Researcher: A loop aspartate on the target, a lipoprotein with a Yx(FWY)xxD motif, hydrogen-bonds to the backbone where our minibinder's first helix begins.

The target sequence: MHRRAPSRTSFSVTAVIAAVWLAGCTGAASPSPSPSPAAPSTAPSPSPSPSASPEASASPSASAAGETGNYEVKVGTSATVAKFLAGEDGKTLYVFKQDTANTSNCNGSCTQTWPPFTLDSGEKVTAGKGVTGKLTTFARADGTKQVAYNGAPLYYYAPDQKAGDVMGEGKGGVWFAATP

The starting binder: GRRYRYYRRQFRRLETYYRELRRESERVDDLDVRRMRRIVDRLFDRIEEKVERLGFESEETRESLRRERFELVDAMQRLLRRIRRERRLRRRR

This is the structural model for those sequences.
Amino acid sequence: MHRRAPSRTSFSVTAVIAAVWLAGCTGAASPSPSPSPAAPSTAPSPSPSPSASPEASASPSASAAGETGNYEVKVGTSATVAKFLAGEDGKTLYVFKQDTANTSNCNGSCTQTWPPFTLDSGEKVTAGKGVTGKLTTFARADGTKQVAYNGAPLYYYAPDQKAGDVMGEGKGGVWFAATP
Amino acid sequence: GRRYRYYRRQFRRLETYYRELRRESERVDDLDVRRMRRIVDRLFDRIEEKVERLGFESEETRESLRRERFELVDAMQRLLRRIRRERRLRRRR
Repeated sequence: MHRRAPSRTSFSVTAVIAAVWLAGCTGAASPSPSPSPAAPSTAPSPSPSPSASPEASASPSASAAGETGNYEVKVGTSATVAKFLAGEDGKTLYVFKQDTANTSNCNGSCTQTWPPFTLDSGEKVTAGKGVTGKLTTFARADGTKQVAYNGAPLYYYAPDQKAGDVMGEGKGGVWFAATP
Repeated sequence: GRRYRYYRRQFRRLETYYRELRRESERVDDLDVRRMRRIVDRLFDRIEEKVERLGFESEETRESLRRERFELVDAMQRLLRRIRRERRLRRRR
């Protein structure tokens, strides 16, 4: 029940601005959206530990979401980054220099600015023309599967508006467009 | 398949994060937390209503949602920092 209440009012609260960092916002990470309940939220405890059991089923329940099947990573080009990897909707993919192989150090609020490129259960990635490195997946602490390229976890940059944008290149000295 | 998968996926991620943060905020009895939660709620409701009515097909709508998402993320970050500060102060009592 209490997952509904707030959508009654139309409003204008766009005046609230401040850029502050929250060191790792992993709030009470119970992403379980639907225990329906008469019972209120069933888990009062802060984040249950990462359940490291992703749905690894490759079953093609394709029609439900309309988003199953293989996702092709392609090569994009721009005036400032000659070649880069492009993911969903042609959006540029980035690497984070503080990551290590198959391990993401971008968690919590970091993922709102740099959304991980993740796959749902049953989804796979394939390499398009010019993508010669290895695409793999690994489990994030929250159990979602993130794509890695040659072991480097891949992300989008939320301020990029359209395919071909590379606005995240060089950000903070630690974010760079992934190159094929 | 369905176009605009990036935008749909990012909205789902935003919604999940918002609902988790909102639940955490309800565990803290503090006037500023309540005020910030109301701001966050209003920003999310505006985004959700726009997504439900307009979807992602218009470039103008996608750009508007991008700006609104940025504002909501900023508000949520401030709310989380306040929650953590109040938890720290409670442990000192």

Modeller: That is Asp89, in an acidic patch with the target's Glu67, Glu88, Asp120 and Glu123. All structures and binding effects here are computed predictions, not laboratory measurements. Each mutant is built on and compared with the working design, the best binder so far.

Researcher: Binder Tyr7 hydrogen-bonds to target Lys91 and the Gln161 backbone; Leu43 has no steady contact. Do Y7R and L43V improve binding, or are they a liability?

Modeller: A large predicted liability, with no reliable pose. Arginine beside Lys91 may be repelled, though Val43 could also contribute.

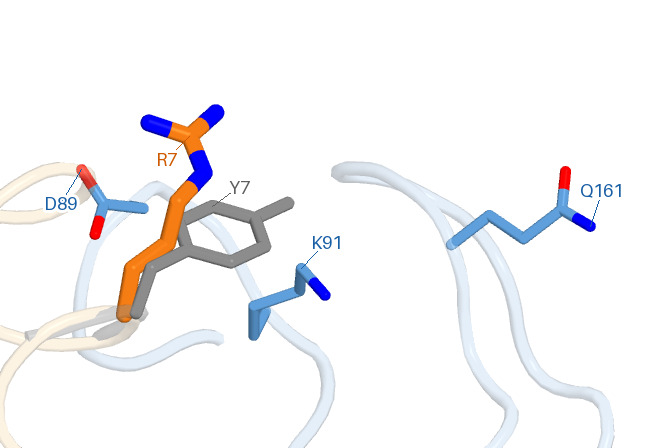
Y7R (old side chain gray, new orange) near target Asp89, Lys91 and Gln161 (blue). In every panel, a dashed line is a polar contact in that particular model; a bond that most other predictions lack is treated as absent in the text.

Researcher: Consider R3A, R9H and M76A. Arg3 grazes target Asp89, Arg9 salt-bridges Glu88, Asp120 and Glu123, and Met76 makes no lasting contact. Do they raise, lower or preserve binding?

Modeller: They lower predicted binding sharply, leaving the placement uncertain. Short, mostly neutral histidine probably cannot sustain those bridges, but it isn't tested alone.

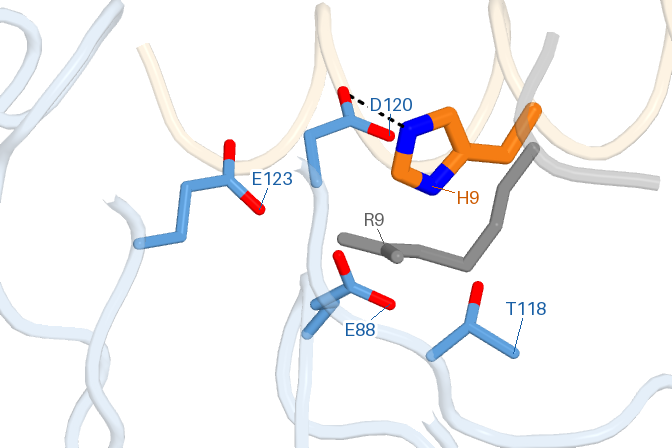
R9H near target Glu88, Asp120 and Glu123.

Researcher: R9K alters that same bridging arginine, and R69Y replaces one hydrogen-bonded to target Gln112. Is affinity lost or gained?

Modeller: The predicted gain is large, and this becomes the working design. Lys9 bridges Glu88 and Glu123, giving up Asp120 but bonding to the Thr118 backbone. Tyr69 keeps the hydrogen bonds and adds packing against Gln112, while binder Phe70 reaches target Ala158. Either replacement could be responsible.

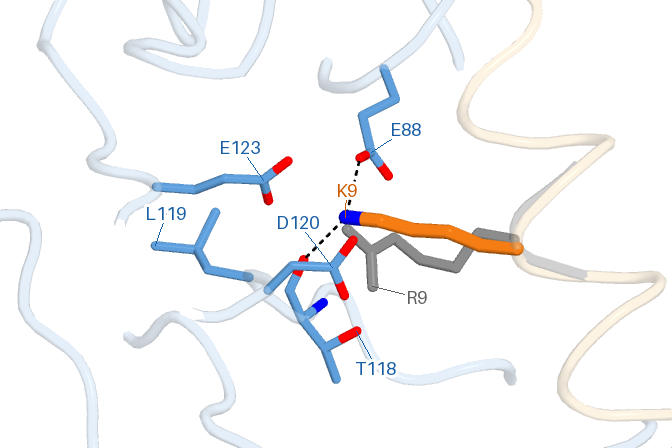
R9K near target Glu88, Thr118, Asp120 and Glu123.

Researcher: Arg66 rests against target Gln161. Will the target be bound less tightly after R66I?

Modeller: No, more tightly in the prediction, so we carry it forward. Ile66 still meets Gln161, perhaps fitting better without a long, charged side chain. The pose shifts, and binder Gln77 gains a hydrogen bond to Gln112 as Tyr69 loses one.

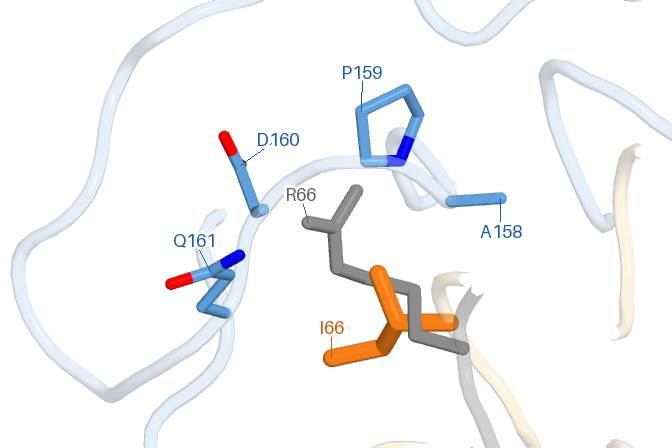
R66I near target Pro159 and Gln161.

Researcher: Lys9 bridges target Glu88 and Glu123; Leu21 and Arg27 lack steady contacts. Up, down or flat: binding after K9E, L21F and R27L?

Modeller: Far down, computationally, and no dependable pose emerges. Placing a negative charge among carboxylates is the likeliest cause.

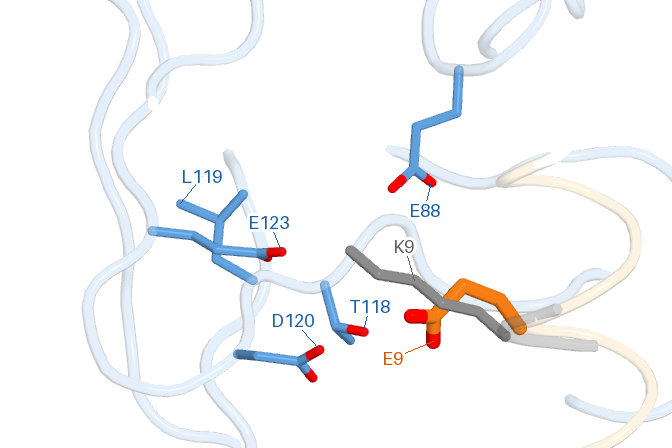
K9E near target Glu88, Asp120 and Glu123.

Researcher: Tyr17 packs against target Gln112, Met76 now brushes it, and Asp74 has no regular partner. Do Y17F, D74E and M76R help or hurt?

Modeller: They are predicted to hurt badly. Phe17 and Arg76 keep similar contacts and Glu74 adds none, though Gln77 loses its bond to Gln112. The contacts don't explain so large a drop.

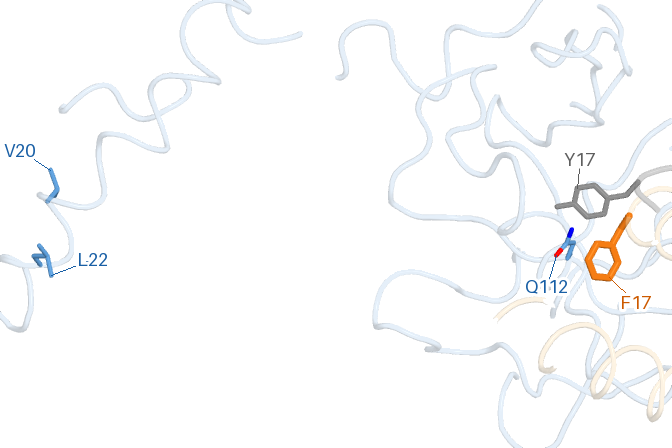
Y17F near target Val20, Leu22 and Gln112.

Researcher: Consider E24F, Y69N and F70S. Glu24 has no steady contact, Tyr69 holds target Gln112, and Phe70 lies against Thr113, Ala158 and Pro159. What happens to binding?

Modeller: Predicted binding falls. Phe24 finds target Ile17, but Asn69 and Ser70 both disengage. Small polar side chains probably cannot fill the space those rings cover.

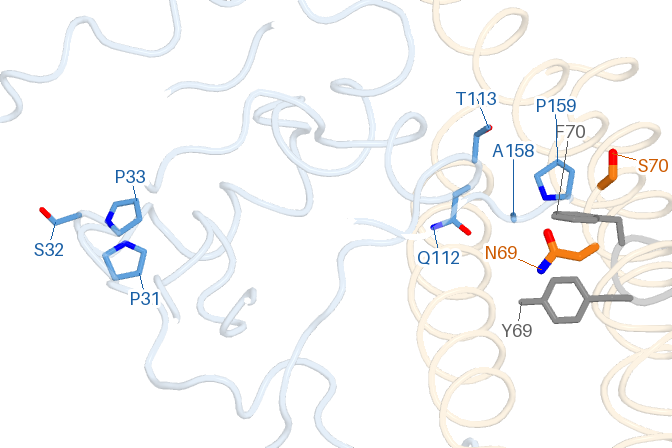
F70S and Y69N near target Gln112, Thr113, Ala158 and Pro159.

Researcher: Arg3 only skims target Asp89, and Asp32 has no consistent contact. Do R3G and D32E lose or gain affinity?

Modeller: Neither, by prediction, so the working design stays. Neither new residue engages the target, suggesting both positions are peripheral, although Tyr7 loses its Gln161 bond.

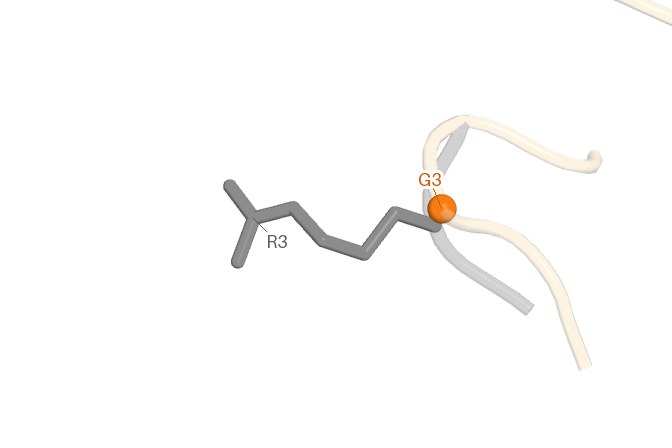
R3G, with no target residue close enough to draw.

Researcher: Arg5 bridges target Glu88 and Glu123 and bonds to Tyr71 and Asp89; Thr16 and Arg27 lack stable contacts. Is binding looser after R5K, T16R and R27F?

Modeller: No, it is modelled as tighter, giving a new working design. Lys5 keeps Glu123 and Asp89 and bonds to the Thr68 backbone. Arg16 grazes target Ser59, Pro60 and Thr144, while Phe27 stays unengaged. Binder Arg2 and Arg8 form bridges to Glu67, which may help, but no single replacement can be credited.

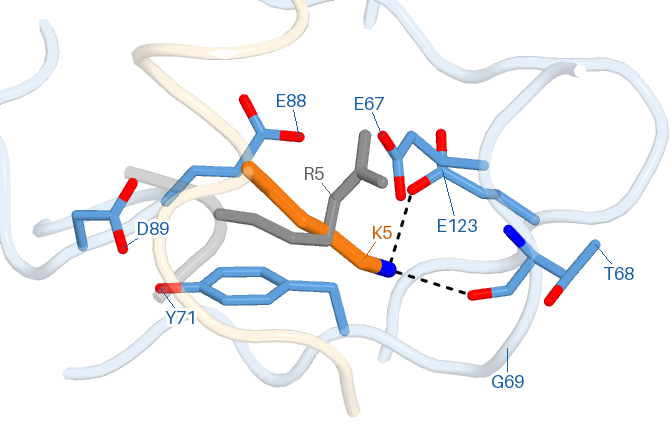
R5K near target Glu67, Thr68, Glu88 and Glu123.

Researcher: Tyr17 leans on target Gln112; Glu15 has no steady partner. Up, down or flat after E15N and Y17Q?

Modeller: Predicted binding is steeply down. Gln17 hydrogen-bonds to Gln112 instead of packing, Asn15 adds nothing, and the Glu67 bridges vanish. Tyrosine may help set the pose, though both mutants replacing it carry other changes.

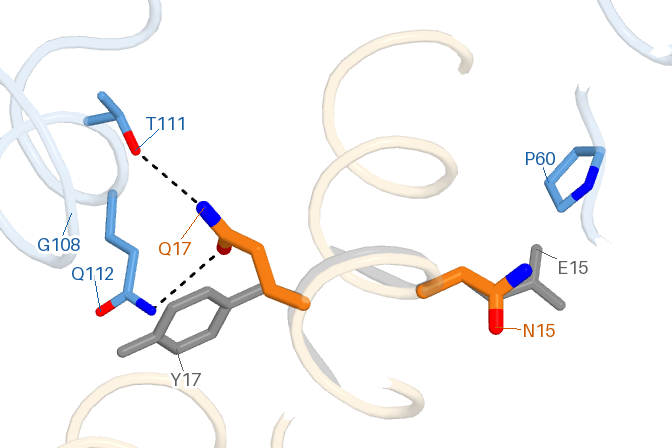
Y17Q and E15N near target Pro60, Thr111 and Gln112.

Researcher: The backbones of Tyr4 and Lys5 bond to target Asp89, and Lys5 bridges Glu123. Are Y4T and K5R an improvement or a liability?

Modeller: A predicted liability. Those contacts survive and Arg5 adds packing on target Tyr71, but Arg2 loses Glu67, possibly because the binder's opening loop shifts.

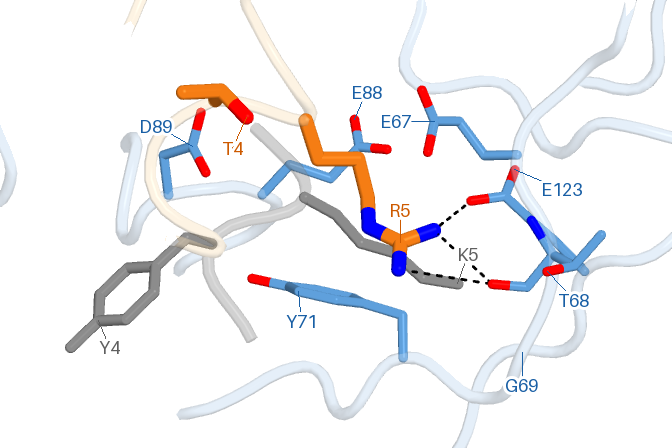
K5R and Y4T near target Glu67, Asp89 and Glu123.

Researcher: Consider K5R alone, at that same Glu123 bridge. Does it raise, lower or preserve binding?

Modeller: It preserves predicted binding, and we keep Lys5. Arginine retains lysine's contacts, so either cation seems acceptable. That points to Y4T in the previous loss, and away from R5K in the earlier gain.

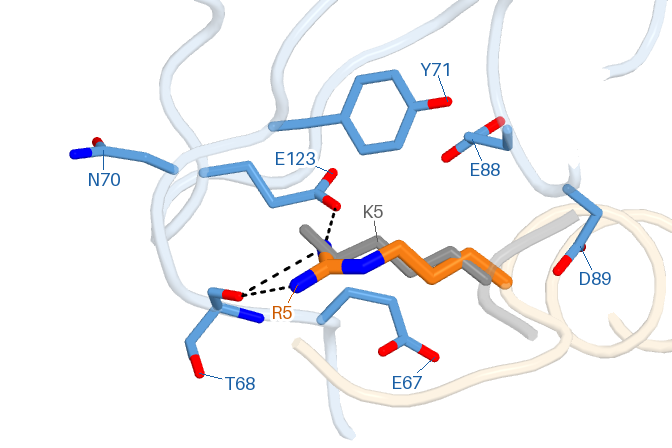
K5R near target Glu67, Tyr71, Glu88 and Glu123.

Researcher: Tyr6 nestles against target Glu88, Asp89, Lys91 and Tyr156, and Phe70 against Ala158 and Pro159. Do Y6M and F70W lose or gain affinity?

Modeller: They lose heavily in the prediction, with no trustworthy pose. Methionine may lack the flat surface needed, or tryptophan may be too bulky.

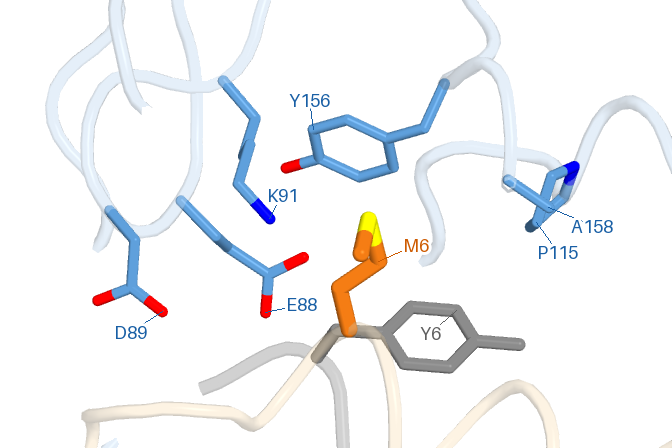
Y6M near target Glu88, Asp89, Lys91 and Tyr156.

Researcher: Tyr7 packs against target Lys91 and bonds to it and Gln161. Is binding less tight after Y7R alone?

Modeller: Yes, far less, as modelled. The binder adopts a different pose, with Arg7 merely brushing Asp89. Even beside an acidic patch, positive charge seems unsuitable when the immediate neighbour is lysine.

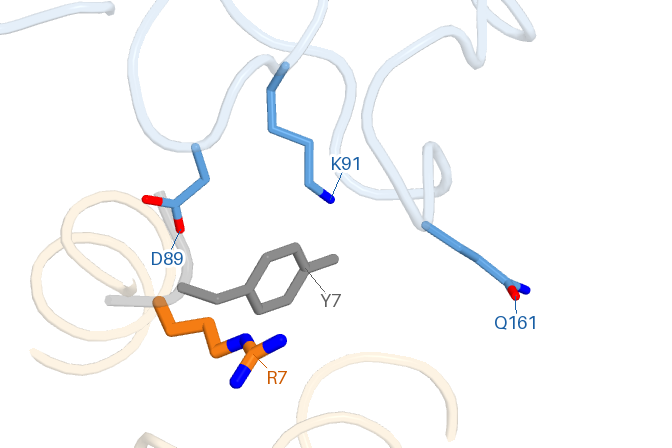
Y7R near target Asp89, Lys91 and Gln161.

Researcher: Ile66 touches target Gln161, Val73 meets Gln112, and Arg78 grazes Phe11. Up, down or flat after I66L, V73I and R78Y?

Modeller: Down, in the prediction. Leu66 and Ile73 keep their partners and Tyr78 makes no steady contact, but Tyr7 loses Lys91 and Gln161. Reshaping the third helix's face may displace the first helix.

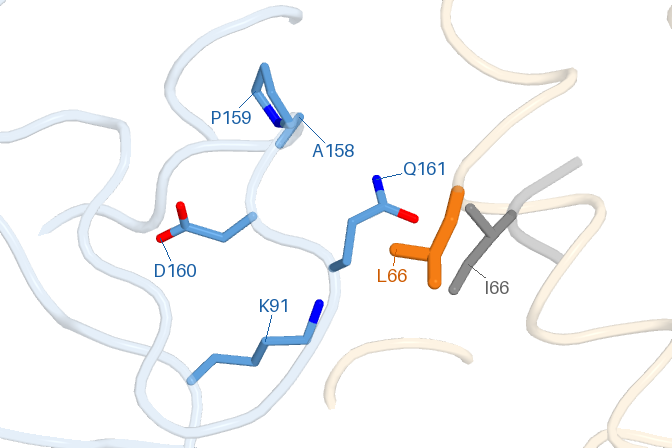
I66L near target Pro159 and Gln161.

Researcher: Val73 sits against target Gln112, while Asp74 has no lasting contact. Do V73A and D74E help or hurt?

Modeller: They hurt predicted binding. Ala73 still reaches Gln112 and Glu74 finds no partner, yet Tyr7 again loses Lys91 and Gln161. Valine may be the best-fitting spacer, though neither replacement for it is isolated.

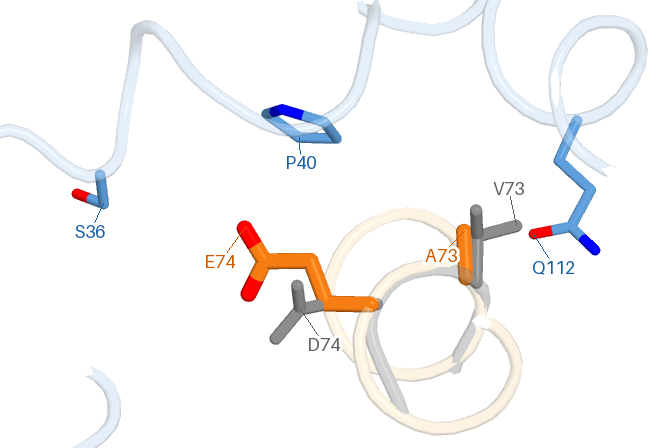
V73A and D74E near target Ser36, Pro40 and Gln112.

Researcher: Consider R2E and F70M. Arg2 bridges target Glu67, and Phe70 covers Ala158 and Pro159. Is binding raised, lowered or preserved?

Modeller: Preserved, by prediction, and the working design stands. Glu2 loses the bridge, which appears dispensable. Met70 keeps Pro159, while binder Ile66 and Tyr69 pick up Pro159 and Ala158 respectively, perhaps compensating.

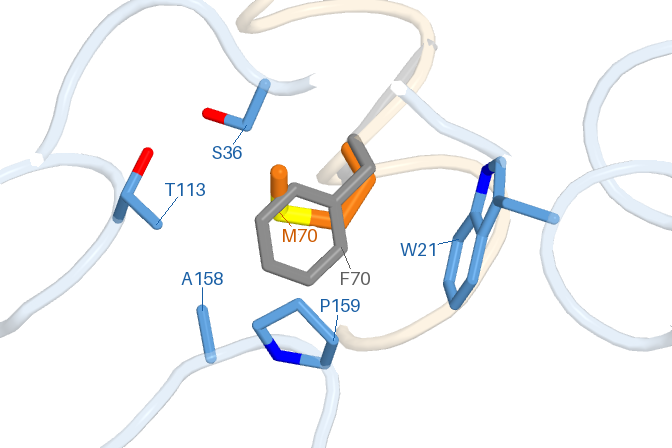
F70M near target Thr113, Ala158 and Pro159.

Researcher: Tyr4 bonds through its backbone to target Asp89, and Arg16 skims Ser59, Pro60 and Thr144. Do Y4T and R16P lose or gain affinity?

Modeller: The predicted loss is large, with no credible pose. Proline probably disrupts the first helix, and Y4T is already suspect.

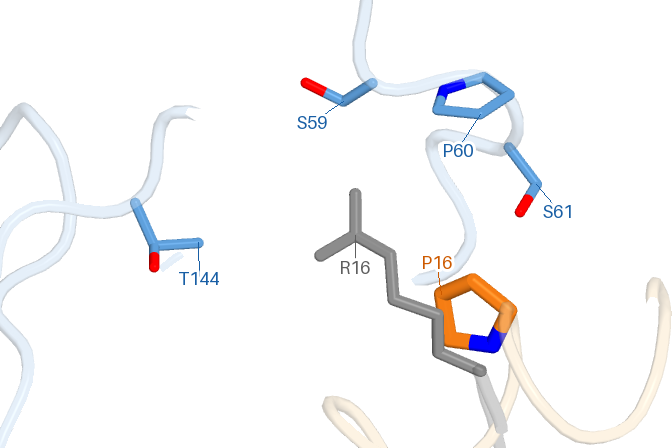
R16P near target Ser59, Pro60 and Thr144.

Researcher: Which design is best overall?

Modeller: The one carrying R5K, R9K, T16R, R27F, R66I and R69Y. It has a confidently modelled interface and is predicted to bind far better than the start.

Its sequence: GRRYKYYRKQFRRLERYYRELRRESEFVDDLDVRRMRRIVDRLFDRIEEKVERLGFESEETRESLIREYFELVDAMQRLLRRIRRERRLRRRR

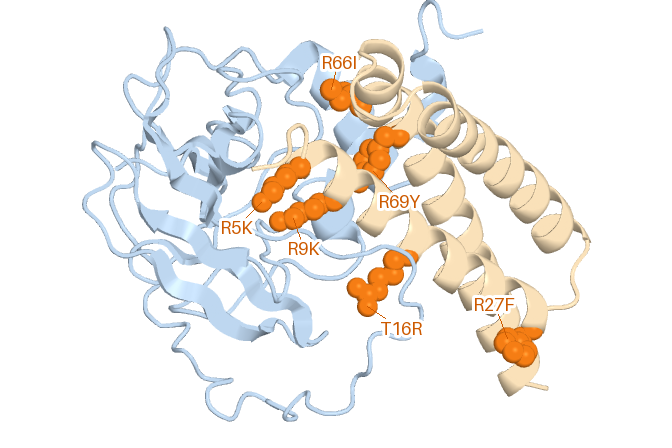
The final complex, target pale blue and binder pale orange, with changed side chains as orange spheres.

Researcher: What does this target want from a binder?

Modeller: The predictions favor an intact first helix, with the backbone of binder positions 4 to 6 meeting target Asp89. Position 5 takes lysine or arginine, and position 9 suits lysine facing Glu88 and Glu123. Tyr7 against Lys91 has the most direct support; keeping tyrosines at 4, 6 and 17 also looks prudent.

On the third helix, they favor Ile66 against Gln161, Tyr69 and Val73 against Gln112, and a sizeable nonpolar residue at 70, phenylalanine or possibly methionine, against Pro159.

They argue against arginine at 7 and, from combined replacements only, against glutamate or histidine at 9, small polar residues at 69 and 70, and proline within the first helix.